User: An asparagine set among helical leucines marks this site on YsaB, an uncharacterized lipoprotein from Escherichia coli O157:H7. The binder is an antibody Fv.

Target: CSTPSPVQKAQRVKVDPLRSLNMEALCKDQAAKRYNTGEQKIDVTAFEQFQGSYEMRGYTFRKEQFVCSFDADGHFLHLSMR

Starting Fv: VH: QVQLQESGPGLVKPSETLSLTCTVSGFEKKRSIDHWVRQAPGKGLEWLGVIDTLGVTTYNTPFTSRLTISVDTSKNQFSLKLSSVTAADTAVYYCARGSQPHSMHWGQGTLVTVSS VL: EIVLTQSPDFQSVTPKEKVTITCRASQSVVFLLHWYQQKPDQSPKLLIKHASTLQSGIPSRFSGSGSGTDFTLTINSLEAEDAATYYCQQLYDDPLTFGQGTKLEIK

Co-folded model of the target and the binder:
């Protein structure tokens, strides 16, 4: 199956568990580097699927907000600071 | 802190279903992915599949028709059923929990022998 | 399916020597690669996660490096207790796969 089914329930994205875990690891790595901190101090709190992309939102321990973007294959595209 | 323990019959007859349960203690409410891995005697490690806390599974391709992984969050357990077993399914079966970010905790393993 | 090829398959080494084990992936796994130690009749033990992060309780003589397709596990000043089989595992894409293993013995 090349594309996981869409969310079966409201608010949750149903993707391949391995792909979602990998995107989280990539996002935390990028956030830790950008905010000059350890990945254990980064929380990813939301995960959304769009046509052709994924987004993960999270915070540092200092409440600095970020969004990681990924392509449809789960490759990291960029981190946006907020 | 997380500990995993496999349980189930150590001997299974050919064509029957191998059934194992992994009990997790020290469970945290953090997101996790639970794995089943096996190792035939004298051989390397073979990944069977995973399940997350929402029950979404991914199975290794050769096993998609025979393998079922399930989770019971109320008991902190996840399970494996492998149908239509043959002697080739004789192996030590390990359960493991992957925590954020990809920390891995393994059970001690349980030998399952498929024999008449 | 991503194939992981370890080198060497087997090595007999003298205590206190530096040991290097390699793992080559058939396609990039970025940094999503783990190293495990397995002693006879024991479950695998995670040594290094994400190519280079040493796990708590693992002696500092172990280190990992690499990214993309080429990864290395290094044991600096081998101890007798390090006799074991070592596996790499990629977590980048399903199915998750392991290298064939590298068995280290002490002379």
């Amino acid at each position: 199956c090349s594309t996981p089914s869409p969310v079966q329930k409201a608010q949750r994205v149903k993707v391949d568990p391995l792909r979602s875990l990998n995107m989280e690891a990539l996002c935390k790595d990028q956030a830790a580097k950008r905010y000059n901190t350890g990945e254990q101090k980064i929380d990813v709190t939301a995960f959304e699927q769009f046509q052709g992309s994924y987004e993960m939102r999270g915070y540092t321990f200092r409440k600095e907000q970020f969004v990681c973007s990924f392509d449809a294959d789960g490759h990291f595209l960029h981190l946006s600071m907020r | 802190q997380v500990q995993l323990q496999e349980s189930g019959p150590g001997l299974v007859k050919p064509s029957e279903t191998l059934s194992l349960t992994c009990t997790v203690s020290g469970f945290e409410k953090k997101r996790s992915i639970d794995h089943w891995v096996r190792q035939a005697p004298g051989k390397g490690l073979e990944w069977l599949g995973v399940i997350d806390t929402l029950g979404v599974t991914t199975y290794n391709t050769p096993f998609t028709s025979r393998l079922t992984i399930s989770v019971d969050t109320s008991k902190n357990q996840f399970s494996l059923k492998l149908s239509s077993v043959t002697a080739a399914d004789t192996a030590v079966y390990y359960c493991a929990r992957g925590s954020q970010p990809h920390s891995m905790h393994w059970g001690q393993g349980t030998l399952v022998t498929v024999s008449s | 399916e991503i194939v992981l090829t370890q080198s060497p398959d087997f090595q007999s080494v003298t205590p206190k020597e530096k040991v290097t084990i390699t793992c080559r992936a058939s396609q990039s796994v970025v940094f999503l690669l783990h190293w495990y130690q397995q002693k006879p009749d024991q479950s695998p033990k995670l040594l290094i996660k994400h190519a280079s992060t040493l796990q708590s309780g693992i002696p500092s003589r172990f280190s990992g490096s690499g990214s993309g397709t080429d990864f290395t596990l290094t044991i600096n000043s081998l101890e007798a207790e390090d006799a074991a089989t070592y596996y790499c595992q990629q977590l980048y894409d399903d199915p998750l796969t392991f290298g064939q293993g590298t068995k280290l013995e002490i002379k």

How do they meet?

Model: Every structure and outcome here is predicted, with no measurements involved. Numbering is sequential along each chain; H: and L: mark the heavy and light chains, and unprefixed residues are the target's.

That asparagine, N22, hydrogen-bonds to H:H102 and the backbone of L:L91 and L:Y92. Nearby, P17, L18 and L21 form a nonpolar patch against the heavy chain, while L:F31 covers A25 and L26. The acids D16, E24 and D29 border the site. This Fv is the template until a candidate beats it.

User: H:I33 rests on P17, L18 and L21, and H:V56 on K14 and P17; H:R31 and H:L54 only graze the target. Is a candidate with H:R31F, H:I33W, H:L54D and H:V56M expected to bind worse?

Model: Yes, worse, so the template stays. No reliable pose emerges. Tryptophan may crowd the nonpolar patch, but any of these mutations could be responsible.

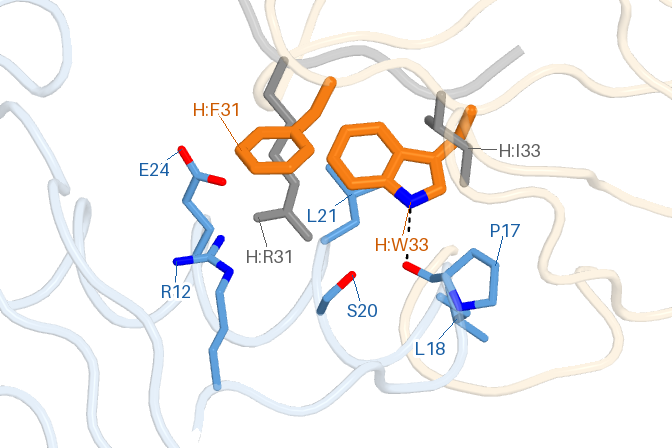
H:I33W and H:R31F near P17, L18, L21 and E24, with old side chains gray, new ones orange and target residues blue. Each close-up shows one of several predicted models, with close polar atoms joined by dashes; the text follows the consensus of the predictions, so the two can differ.

User: Assess whether H:Q100Y, H:H102V, L:F31Y and L:L32S damage binding. The old residues contact, respectively, E24; L21 and N22; A25, L26 and D29; and N22.

Model: They do; predicted binding suffers, and the template stands. The new contacts are uncertain, though losing the hydrogen bonds to E24 and N22 could contribute.

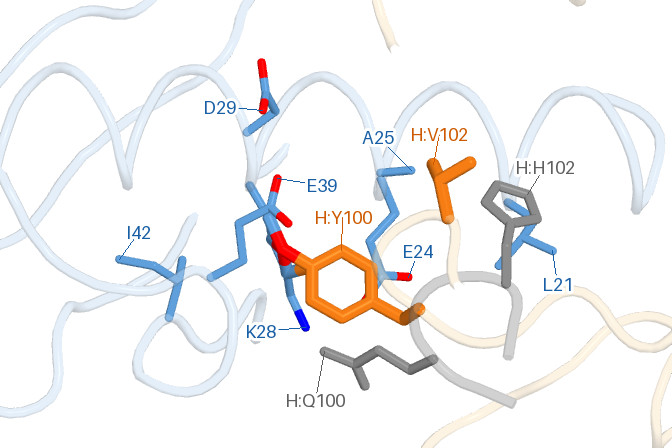
H:Q100Y and H:H102V near L21, E24, A25 and K28.

User: L:Y92 hydrogen-bonds to H75 as well as N22, and L:D93 brushes N22. Claim: a candidate with L:Y92T and L:D93V binds about as well as the template. True or false?

Model: True, they are predicted to bind about equally, and the template is kept. The pose is unresolved, but the tie hints that the H75 bond is dispensable.

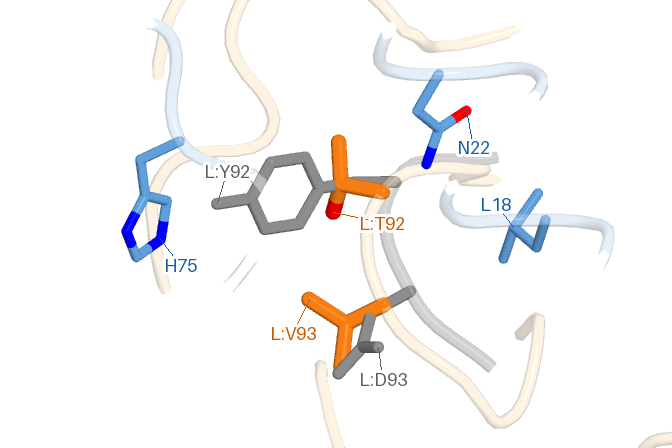
L:Y92T and L:D93V near L18, N22 and H75.

User: Tell me whether H:G98L, H:H102Y and L:L32F leave binding better or worse. H:G98 has no lasting contact, H:H102 meets L21 and N22, and L:L32 leans on N22.

Model: Better, by prediction, and this becomes the template. H:Y102 gives up the N22 hydrogen bond but covers L21 and A25, L:F32 spans N22, A25 and L26, and H:L98 just reaches L21. Together, the larger side chains probably bury more of the helix's nonpolar face.

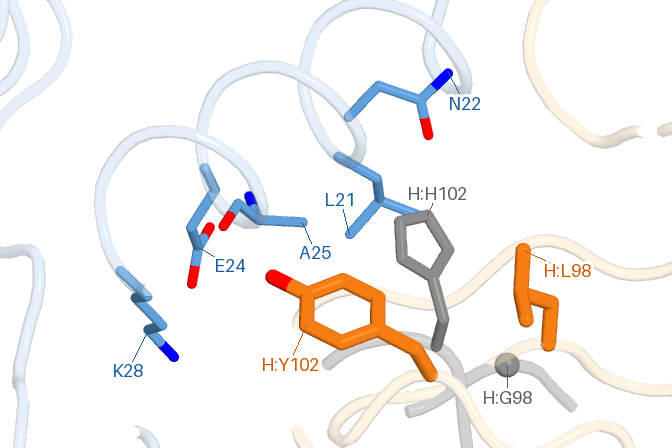
H:H102Y and H:G98L near L21, N22 and A25.

User: H:S32 makes no regular contact, and L:V30 skims L26. Is a candidate with H:S32Y and L:V30L worse at binding than the template?

Model: Yes, it is computed to be worse and is set aside. Without a dependable pose, the contacts cannot explain why.

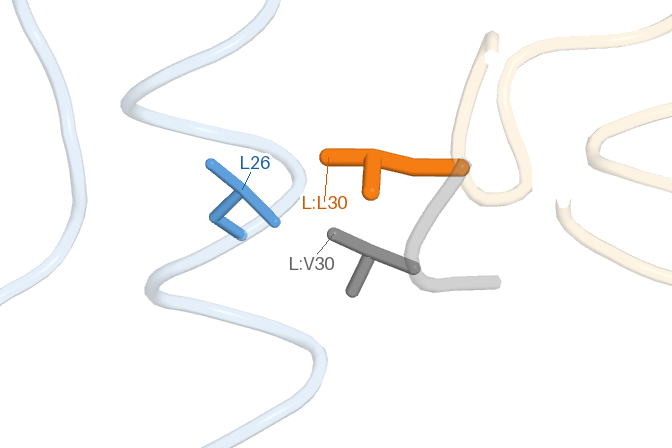
L:V30L beside L26.

User: H:Q100 hydrogen-bonds to E24, H:Y102 covers L21 and A25, and L:D93 now grazes L18. Will H:Q100R, H:Y102D and L:D93N make binding worse?

Model: Yes, the prediction is worse, so the template holds. L:N93 bonds to R19 and H:K30 pairs with D43, but neither H:R100 nor H:D102 engages the target consistently. Aspartate is probably too short and polar to replace a ring on that nonpolar surface.

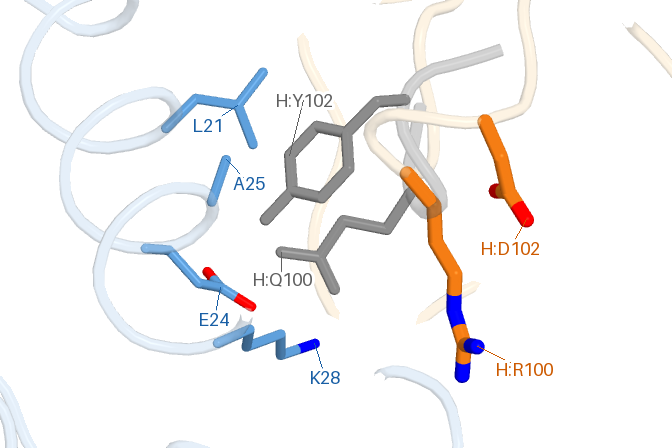
H:Y102D and H:Q100R near L21, E24, A25 and K28.

User: Assess whether H:Q100Y, L:V30F and L:F32H harm binding. At present H:Q100 bonds to E24, L:V30 skims L26, and L:F32 lies across N22, A25 and L26.

Model: They do; modelled binding suffers badly, and the template is unchanged. The candidate cannot be placed with confidence. A more polar ring at L:32 may suit A25 and L26 poorly, though the added bulk elsewhere could also matter.

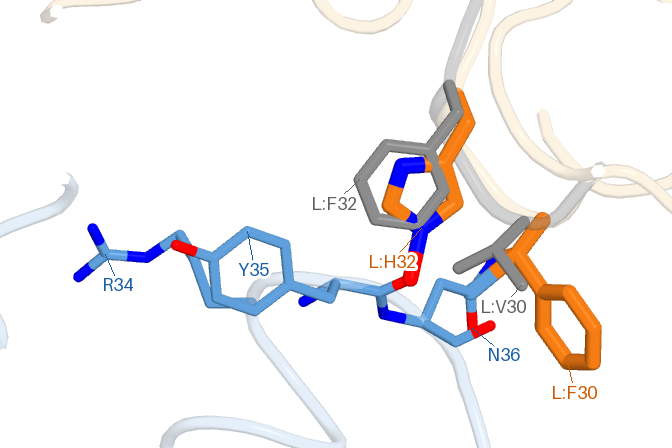
L:F32H and L:V30F near R34, Y35 and N36, with the old binder laid onto the new pose.

User: H:I33 contacts P17, L18 and L21; L:F31 meets A25, L26 and D29; L:D93 grazes L18; and L:D94 sits near the like-charged D16. Claim: H:I33T, L:F31Y, L:D93A and L:D94T leave binding about equal. True or false?

Model: False; the candidate is predicted to bind better and becomes the template. L:Y31 keeps L26 and hydrogen-bonds to D29, while L:T94 settles against L18. H:T33 retains just P17, and L:A93 still grazes L18. Relieving repulsion at D16 and giving D29 a partner plausibly outweigh the lost packing.

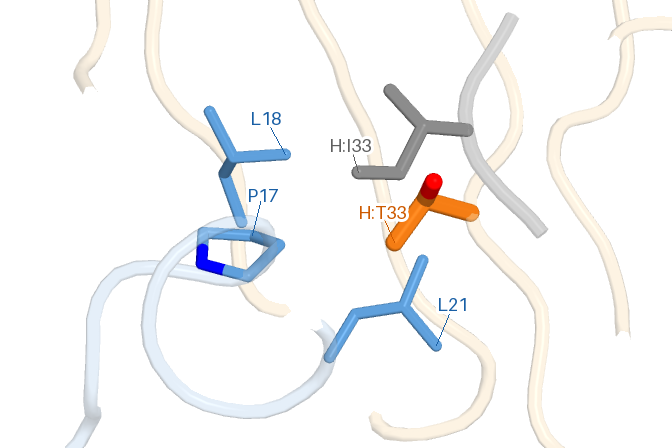
H:I33T near P17, L18 and L21.

User: Do H:Q100K, L:V30L and L:S52T leave binding better or worse? H:Q100 now hydrogen-bonds to E24 and K28, while L:V30 and L:S52 have no persistent contacts.

Model: Slightly better in the prediction, so all are carried forward. H:K100 forms a salt bridge with E24, L:L30 rests on L26, and L:T52 stays unengaged. The gain may be small because the lysine also approaches the positive K28, and H:Y102 loses a hydrogen bond to the A25 backbone. L:V30L appearing here suggests H:S32Y is the likelier culprit in their earlier pairing.

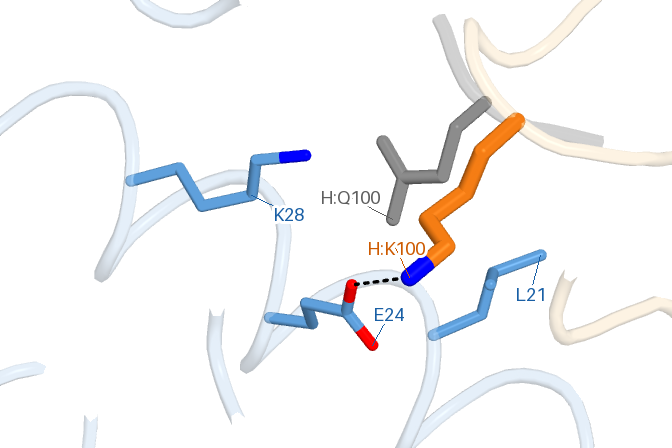
H:Q100K near L21, E24 and K28.

User: H:K100 pairs with E24, the backbones of L:L91 and L:Y92 bond to N22, and L:T94 touches L18. Is a candidate with H:K100Q, L:L91S, L:Y92V and L:T94N worse at binding?

Model: Yes, far worse as computed; the template stays. L:S91 keeps its N22 bond and L:N94 gains one to D16, but L:V92 loses its backbone bond. H:Q100 turns to L21 and A25, which H:Y102 no longer covers. Since glutamine serves well in earlier templates, these wider losses probably matter more than the missing salt bridge.

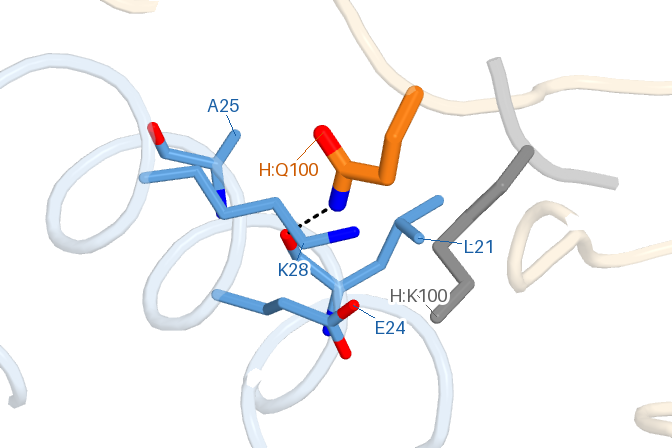
H:K100Q near L21, E24, A25 and K28.

User: H:T58 hydrogen-bonds to D16, and H:S99 has no stable contact. Is a candidate with H:T58V and H:S99D going to bind worse?

Model: No, it is predicted to bind better and takes over as the template. H:V58 only brushes D16 and P17, and H:D99 has no regular target partner. Elsewhere, L:T94 bonds to D16, H:V50 meets L18, H:Y102 regains its A25 backbone bond, and H:K100 clears K28, although H:R31 loses a salt bridge to E24. The benefit seems indirect, perhaps through resettled loops.

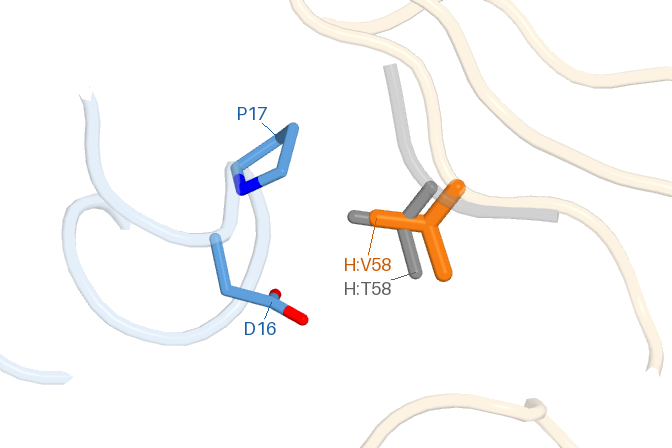
H:T58V near D16 and P17.

User: Assess whether H:L54D and L:F32N damage binding. H:L54 lightly touches K14, and L:F32 spans N22, A25 and L26.

Model: They do; expected binding falls sharply, and the template remains. There is no trustworthy pose, but a small amide is unlikely to replace the phenyl ring's coverage of the helix. H:L54D may share the blame.

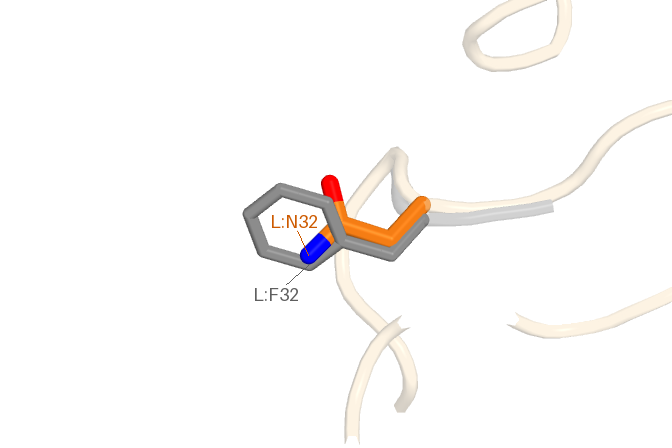
L:F32N with the old binder laid onto the new pose and no target residue close enough to draw.

User: Claim: L:F32H, L:L91Y, L:Y92T and L:L96Y give binding about equal to the template's. L:F32 covers the helix, L:L91 and L:Y92 hold N22, and L:L96 sits against L18. True or false?

Model: False; predicted binding is far worse, and the candidate is dropped. Its placement is uncertain. The phenylalanine is missing again, and the new tyrosines may crowd L18 and N22.

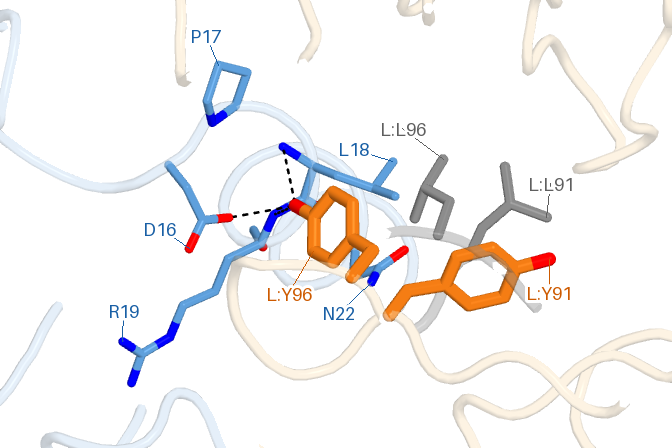
L:L96Y and L:L91Y near D16, L18 and N22.

User: Tell me whether H:T33V, H:Y102I and L:Y31L help or hurt. H:T33 skims P17 and L21. Both tyrosines bond to the A25 backbone; H:Y102 also covers L21 and A25, while L:Y31 meets L26 and bonds to D29.

Model: They hurt greatly in the prediction, so the template stands. The pose shifts, with H:V33 against P17 and L21, H:I102 against L21 and A25, and L:L31 disengaged. Aliphatic side chains cannot supply the tyrosines' hydrogen bonds, which likely help position the helix.

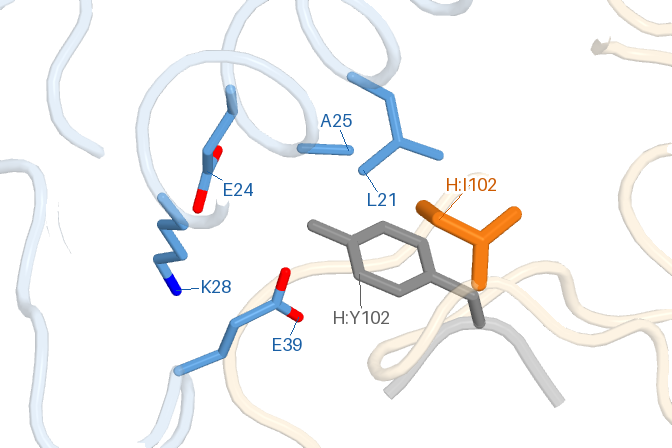
H:Y102I near L21, E24, A25 and K28.

User: Is a candidate with H:T33I, H:K100N and H:Y102S worse at binding than the template? These replace light contact with P17 and L21, the E24 salt bridge, and the ring over L21 and A25.

Model: Yes, it is modelled as worse and is not kept. H:I33 reaches P17, L18 and L21, and H:N100 bonds to E24 and K28. However, H:S102 makes no lasting contact and L:Y31 loses D29. Serine probably leaves too much of the helix uncovered.

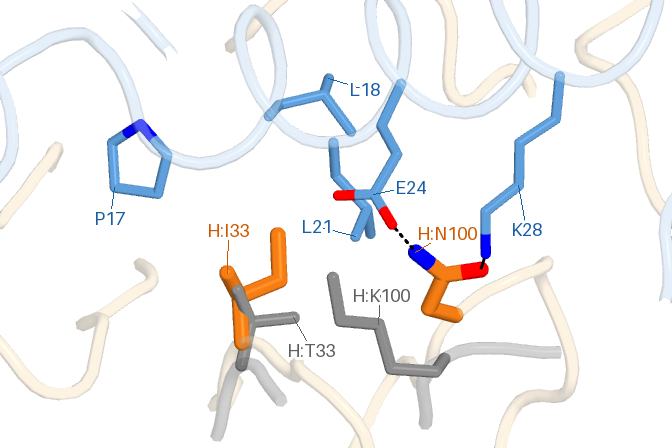
H:K100N and H:T33I near P17, L18, L21, E24 and K28.

User: Which design comes out best?

Model: The template completed by H:T58V and H:S99D: VH: QVQLQESGPGLVKPSETLSLTCTVSGFEKKRSTDHWVRQAPGKGLEWLGVIDTLGVTVYNTPFTSRLTISVDTSKNQFSLKLSSVTAADTAVYYCARLDKPYSMHWGQGTLVTVSS VL: EIVLTQSPDFQSVTPKEKVTITCRASQSVLYFLHWYQQKPDQSPKLLIKHATTLQSGIPSRFSGSGSGTDFTLTINSLEAEDAATYYCQQLYATPLTFGQGTKLEIK

It also carries H:I33T, H:G98L, H:Q100K, H:H102Y, L:V30L, L:F31Y, L:L32F, L:S52T, L:D93A and L:D94T. It is predicted to bind far better than the start, with moderate confidence in the interface.

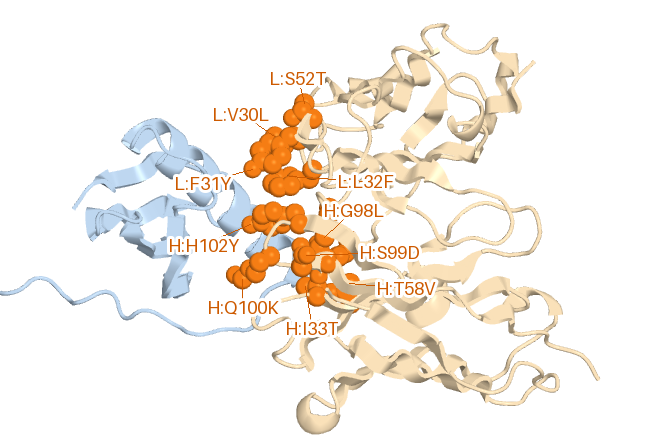
The final complex, with the target pale blue, the binder pale orange and side chains that differ from the start as orange spheres.

User: What does this target want from a binder?

Model: The predictions favor aromatic coverage of L21, A25 and L26: tyrosine at H:102, phenylalanine at L:32 and tyrosine at L:31, with hydroxyls reaching the A25 backbone and D29. Leucines at H:98 and L:30 extend that surface. H:V50, H:V56 and L:L96 supply nonpolar contact around P17 and L18, while the backbone at L:91 and L:92 holds N22. At the acidic edges, the predictions lean toward neutral threonine at L:94 beside D16 and, mildly, lysine at H:100 beside E24.

Because the mutations come in groups, individual roles remain inferences. The predictions argue against an acid facing D16, polar replacements for L:F32, extra bulk at L:91 and L:96, and giving up the rings at H:102 and L:31.